# Designing a minibinder for a Nitrosopumilus output domain-containing protein

The target is a Nitrosopumilus output domain-containing protein from a Thermoprotei archaeon.

Target sequence: MSVADWARLFIQAVDDALSMFGHTVKEVVLFYAKTKYGINETEIPFKLELFEDCLYEIFGEASKIIVRQIIEKFSERAEFRVKVERLCDLSRFMEDFPYPP

Starting binder: MDEFEKFLIKLLELSKKYKDDEEASEIILSIMGIVNSGEQSNDKEKLKKEVKEDEEIRDFIYENKDKYPDLYNLYIEILQ

This is the structural model for those sequences.
Amino acid sequence: MSVADWARLFIQAVDDALSMFGHTVKEVVLFYAKTKYGINETEIPFKLELFEDCLYEIFGEASKIIVRQIIEKFSERAEFRVKVERLCDLSRFMEDFPYPP
Amino acid sequence: MDEFEKFLIKLLELSKKYKDDEEASEIILSIMGIVNSGEQSNDKEKLKKEVKEDEEIRDFIYENKDKYPDLYNLYIEILQ
């Protein structure tokens, strides 16, 4: 699996997780990420720590729940068990052990 | 802006206000999920029923009314 494939699956996982809270919430998150953090949606897989900070600013301590959902959805789409607690840990995991599904 | 979107925006504002409060943040997120479910079905009675029937949300809101009066007011508004 290429870096582009993993990035696409991760963006889909973010969409899956945020869609649990509906279109309105997803649009607010993506707009806030772009306007305050300078993160376009396609850049999210490459700015994971910054995106995690964005989620905390919006959802506070409950952002941990959102992060777990994103990681779970990514694991499902990649068909690969990913056991990390934070998005920044996922970045390091992918660098050390990039597996094709 | 419809009523579901209004509730979601207000919940997002409260989430930012209470971001360092783990219990309040998680309750607000739970309410967001229920509001979204009501929006998907376009069913205000489903929204009211599910919010009212969630004992964890209800108990937290009433037990902490003095600490989170704005969250309490929004909860009551949703049930109307």

All structures and binding effects described here are computed predictions, and none is a laboratory measurement.

## 1. L8F

Is the L8F mutant predicted to strengthen or weaken binding to the target?

Result: It is predicted to weaken binding greatly, so the starting design remains the incumbent. Leu8, in the binder's first helix, rests against target Thr24 and Val25. With phenylalanine there, no reliable binding arrangement emerges. The larger, rigid ring may not fit against these small side chains.

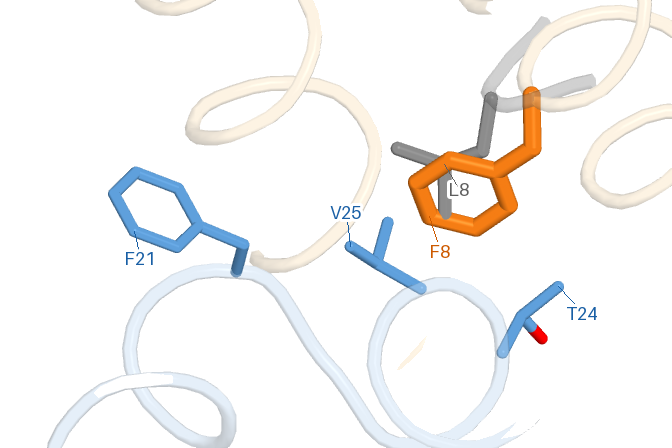
L8F near target Phe21, Thr24 and Val25, with the old side chain gray, the new one orange and target residues blue. Each close-up shows one of several predicted models, with close polar atoms joined by dashes; the text counts only contacts that most of the models share.

## 2. L29F

Would the L29F mutant be preferred over the incumbent for engaging the target?

Result: No, the incumbent is predicted to bind far better. Leu29, in the binder's second helix, nestles among target Phe21, Phe59, Ala62, Ile65 and Ile66. The mutant cannot be placed on the target with confidence. Phenylalanine is also hydrophobic, so the likely problem is its size or shape.

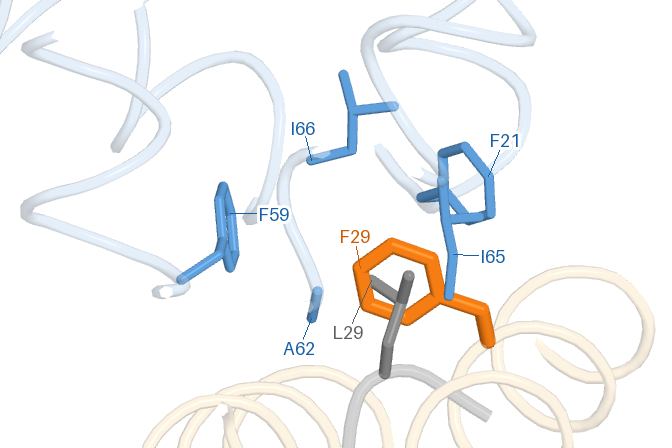
L29F with target Phe21, Phe59, Ala62, Ile65 and Ile66.

## 3. N36D

Should the N36D mutant be considered a downgrade from the incumbent?

Result: Yes, a large downgrade in predicted binding. Asn36, in the binder's second helix, hydrogen-bonds to the backbone of target Met20 and Gly22 and leans on Phe21. The mutant's position on the target is uncertain. Aspartate has nearly the same shape, but it is charged and cannot donate a side-chain hydrogen bond, which probably makes it a poor partner for backbone carbonyls.

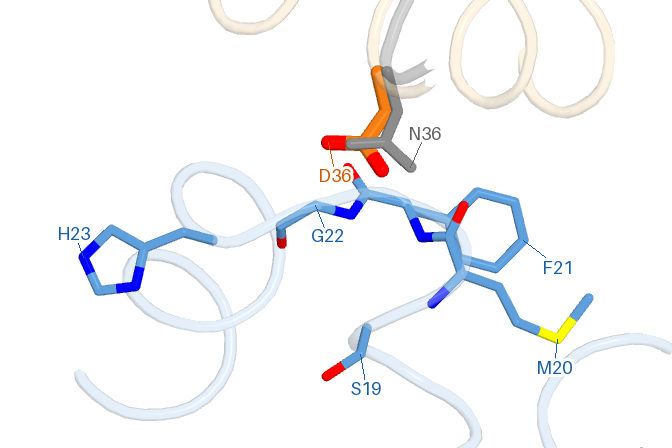
N36D, overlaid on the earlier design's pose, beside target Met20, Phe21 and Gly22.

## 4. E26M

Is the E26M mutant affinity-enhancing, affinity-reducing or neutral?

Result: Neutral, by prediction, and the replacement is not kept. At this position in the binder's second helix, glutamate and methionine both lie against target Ala62 and Ile65. The contact may need only the nonpolar stem they share. Elsewhere, binder Ser15 loses its hydrogen bond to the backbone of target Phe59, with no evident net cost.

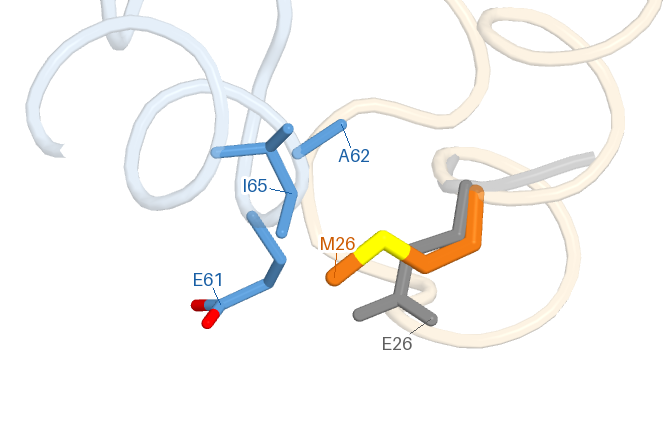
E26M beside target Glu61, Ala62 and Ile65.

## 5. L12Y

Is L12Y a gain-of-affinity replacement?

Result: No, it sharply reduces predicted affinity. Leu12, in the binder's first helix, sits against target Val25 and Val28, while the mutant yields no trustworthy complex. Tyrosine probably brings too much bulk, along with a polar hydroxyl, to this hydrophobic surface.

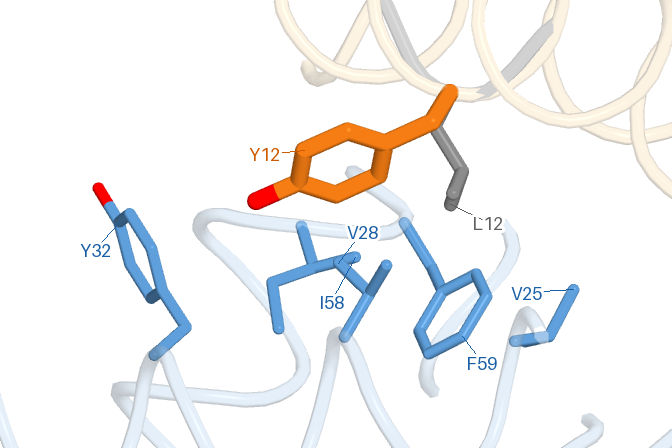
L12Y, superimposed on the earlier design's pose, with target Val25, Val28, Tyr32, Ile58 and Phe59.

## 6. D20K

If we make D20K, do we lose affinity?

Result: No, predicted affinity rises greatly, and this mutant becomes the incumbent. Asp20, in the binder loop after the first helix, hydrogen-bonds to target Tyr56. Lysine gives up that bond and only brushes Tyr56 and Glu61, so direct contacts do not explain the gain. Charge might: with target Glu57 and Glu61 close to this loop, a positive residue could relieve repulsion without forming a salt bridge.

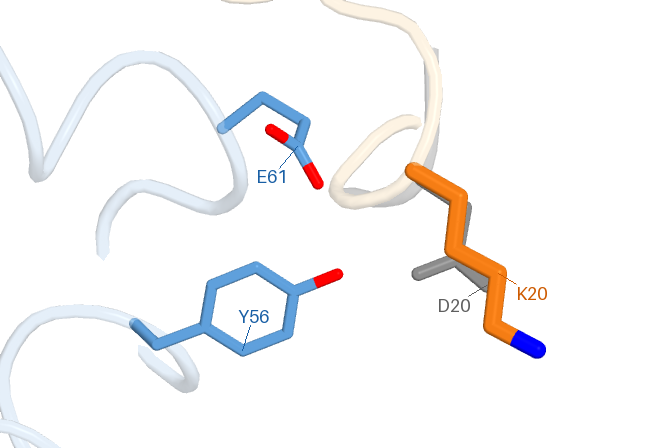
D20K near target Tyr56 and Glu61.

## 7. M32A

Is M32A expected to strengthen or weaken binding?

Result: It is expected to weaken binding greatly, and the incumbent keeps D20K alone. Met32, in the binder's second helix, only grazes target Phe21 and Phe59, yet the alanine mutant has no dependable placement. Such light contact hardly accounts for the loss. Methionine may fill space beside the aromatic rings or support the binder's own packing.

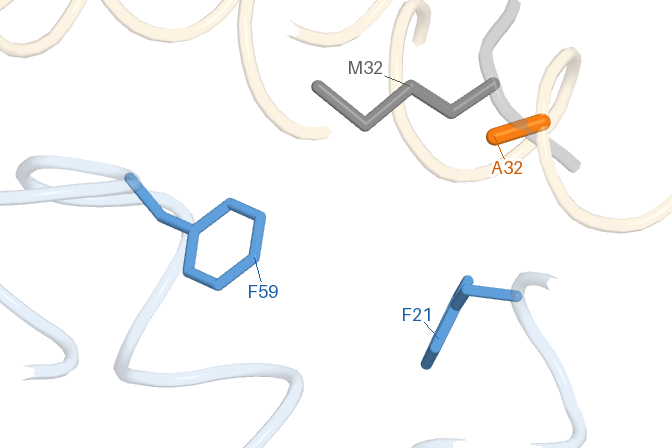
M32A with target Phe21 and Phe59.

## 8. S15G

Would the S15G mutant be preferred over the incumbent?

Result: No, the incumbent is predicted to bind better. Ser15, in the binder's first helix, hydrogen-bonds to the backbone of target Ile58 and Phe59. Glycine makes only faint contact with those residues and Gly60. Losing the hydroxyl probably removes a polar anchor, and glycine may also loosen the helix.

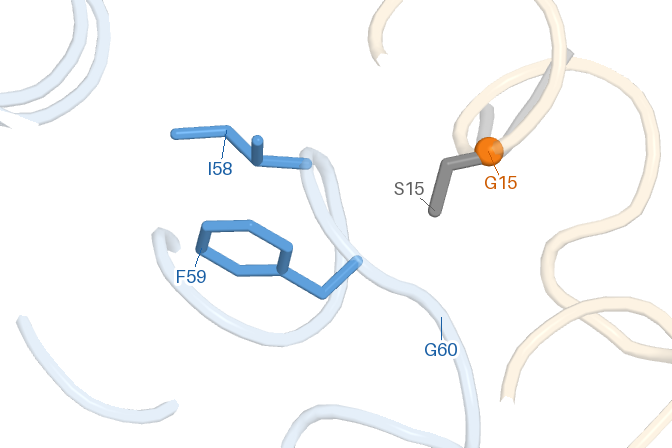
S15G beside target Ile58, Phe59 and Gly60.

## 9. L29M

Does the L29M mutant count as a downgrade from the incumbent?

Result: Yes, predicted binding is far worse. Binder Leu29 fits the hydrophobic patch of target Phe21, Phe59, Ala62, Ile65 and Ile66, but methionine leaves the binding arrangement unresolved. Since both a rigid ring and a flexible, unbranched chain fare badly here, the patch seems to favor leucine's compact, branched shape.

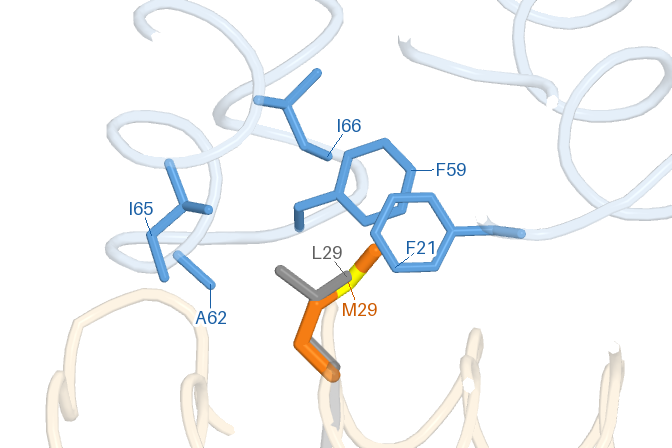
L29M, laid over the earlier design's pose, among target Phe21, Phe59, Ala62, Ile65 and Ile66.

## 10. M32I

Should we class the M32I mutant as affinity-enhancing, affinity-reducing or neutral?

Result: It is predicted to be neutral, so binder Met32 stays. Isoleucine presses against target Phe21, whereas methionine lightly touches both Phe21 and Phe59. Taken with the alanine mutant, this suggests that the position needs hydrophobic bulk but allows some freedom of shape.

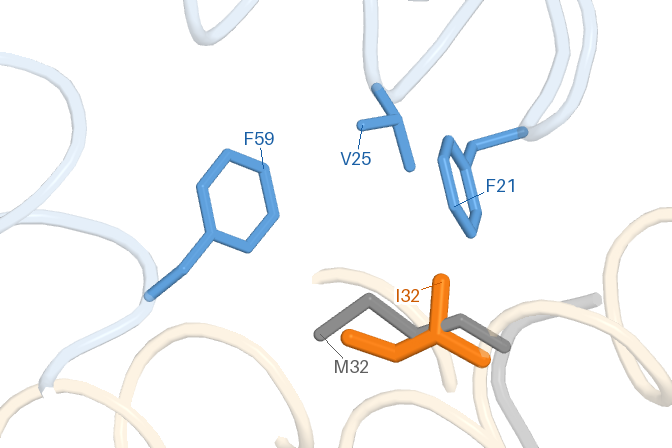
M32I with target Phe21, Val25 and Phe59.

## 11. E5Q

Is E5Q a gain-of-affinity replacement?

Result: No, predicted affinity is essentially unchanged, and the incumbent stands. Early in the binder's first helix, glutamate and glutamine both just skim target Thr24. The negative charge appears to matter little at this edge of the interface.

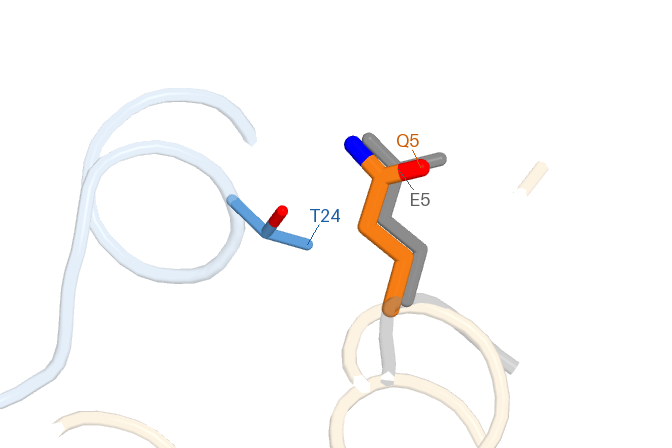
E5Q near target Thr24.

## 12. K16M

If we make K16M, do we lose affinity?

Result: No, the prediction is a gain, and K16M joins D20K in the new incumbent. Lys16, in the binder's first helix, has only glancing contact with target Tyr32, Glu57 and Ile58. Methionine settles against Tyr32 and Ile58. A long, uncharged side chain probably suits these aromatic and aliphatic neighbors better than one with a charged tip that prefers water.

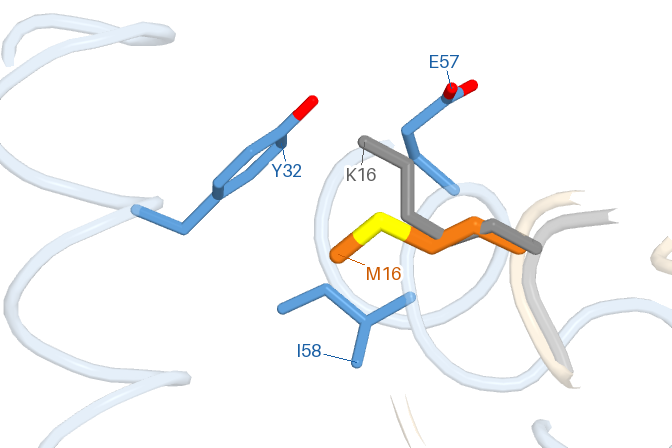
K16M beside target Tyr32, Glu57 and Ile58.

## 13. L12I

Is the L12I mutant predicted to strengthen or weaken binding?

Result: Neither; predicted binding stays about the same, and binder Leu12 is retained. Isoleucine preserves leucine's contact with target Val25 and Val28. Set beside the tyrosine mutant, this suggests that an aliphatic side chain of this size matters more than where it branches.

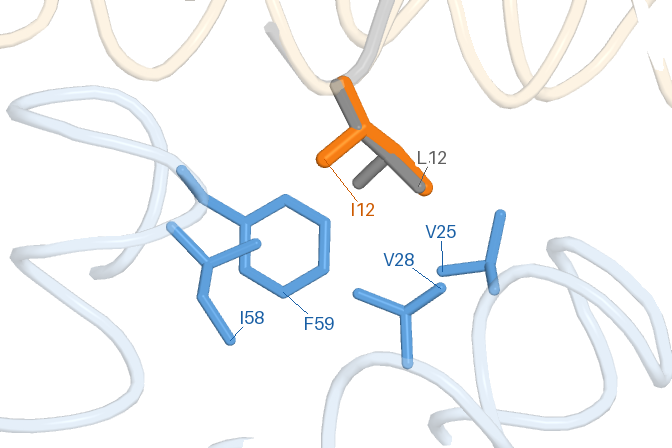
L12I with target Val25, Val28, Ile58 and Phe59.

## 14. K6E

Would the K6E mutant be preferred over the incumbent for engaging the target?

Result: No, neither is predicted to bind better, so the replacement is dropped. At this position in the binder's first helix, neither lysine nor glutamate makes lasting contact with the target. The contrast with D20K suggests that a charge reversal's effect depends on its surroundings.

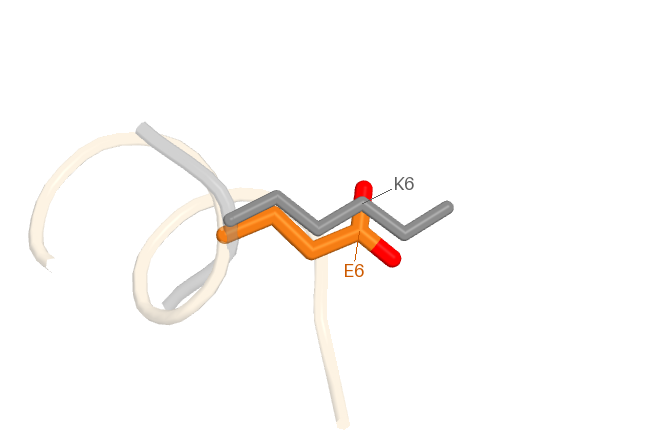
K6E, with no target residue close enough to be drawn.

## 15. S15Y

Should the S15Y mutant be considered a downgrade?

Result: Yes, a steep one in predicted binding. In the current incumbent, binder Ser15 hydrogen-bonds to the backbone of target Ile58. With tyrosine, no convincing complex is found. Its hydroxyl sits at the far end of a large ring, probably out of position for that bond, and the ring may crowd the target backbone.

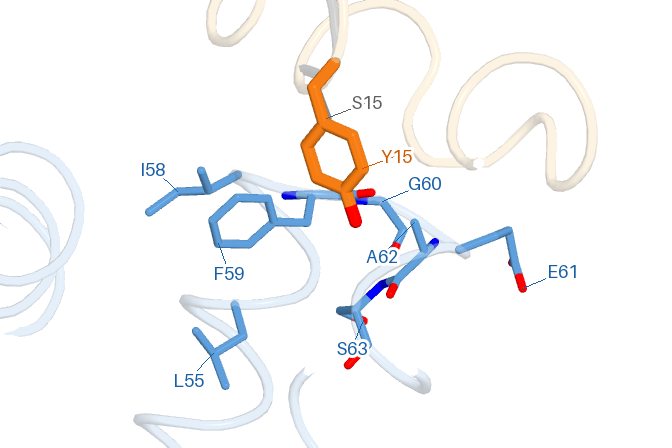
S15Y, overlaid on the earlier design's pose, near target Ile58, Phe59, Gly60 and Glu61.

## 16. S15A

Is the S15A mutant affinity-enhancing, affinity-reducing or neutral?

Result: It is predicted to be strongly affinity-reducing, and binder Ser15 stays. Alanine lacks the hydroxyl for the bond to target Ile58, and the mutant cannot be positioned reliably. Because alanine is small and favors helices, crowding or helix loosening is an unlikely cause. Loss of the hydrogen bond fits all the replacements here, though it does not explain why glycine, tried on an earlier incumbent, costs less.

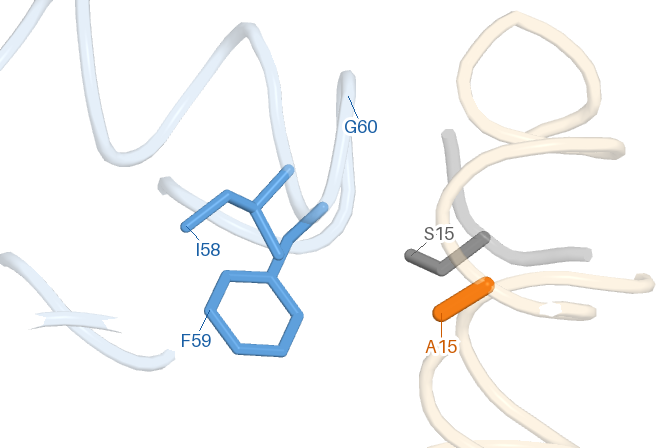
S15A beside target Ile58, Phe59 and Gly60.

## 17. K20Y

Is K20Y a gain-of-affinity replacement?

Result: No, it reduces predicted affinity, so binder Lys20 is kept. Tyrosine lies against target Tyr56, a firmer contact than lysine's light touch on Tyr56 and Glu61. Aspartate and tyrosine thus both engage Tyr56 more directly than lysine and both fare worse. This supports the inference that positive charge is what helps in this loop.

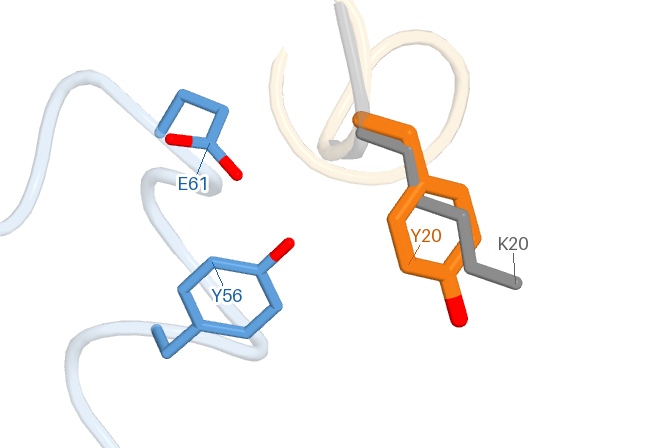
K20Y near target Tyr56 and Glu61.

## What this target wants from a binder

The best design carries K16M and D20K. It is predicted to bind far better than the starting design, and its interface is modelled with confidence.

Final binder: MDEFEKFLIKLLELSMKYKKDEEASEIILSIMGIVNSGEQSNDKEKLKKEVKEDEEIRDFIYENKDKYPDLYNLYIEILQ

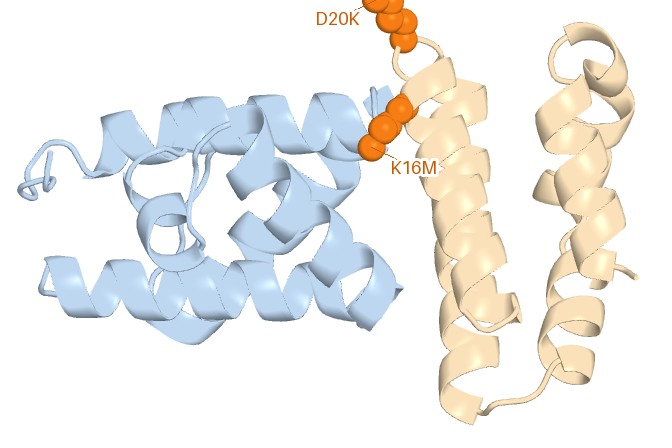
The final complex, with the target pale blue, the binder pale orange and the side chains that differ from the start as orange spheres.

The predictions favor well-fitted, nonaromatic hydrophobic side chains along both contacting helices of the binder. Leu29 suits the patch of target Phe21, Phe59, Ala62, Ile65 and Ile66. Binder Leu8 covers target Thr24, and leucine or isoleucine at binder position 12 covers target Val25 and Val28. Methionine at binder position 16 reaches target Tyr32 and Ile58, while methionine or isoleucine serves at binder position 32, beside the target's phenylalanines.

They also favor binder Ser15 and Asn36 as hydrogen-bond partners for the target backbone, at Ile58 and at Met20 and Gly22 respectively, and lysine at binder position 20, near target Glu61. Binder Lys19 and Glu22 form modelled salt bridges with target Glu57 and Lys64 respectively, but their importance is untested. Binder positions 5, 6 and 26 tolerate the replacements tried.

On the binder, the predictions argue against the aromatic residues tried at positions 8, 12, 15, 20 and 29, as well as methionine at 29, alanine at 32, glycine or alanine at 15, and aspartate at 20 or 36.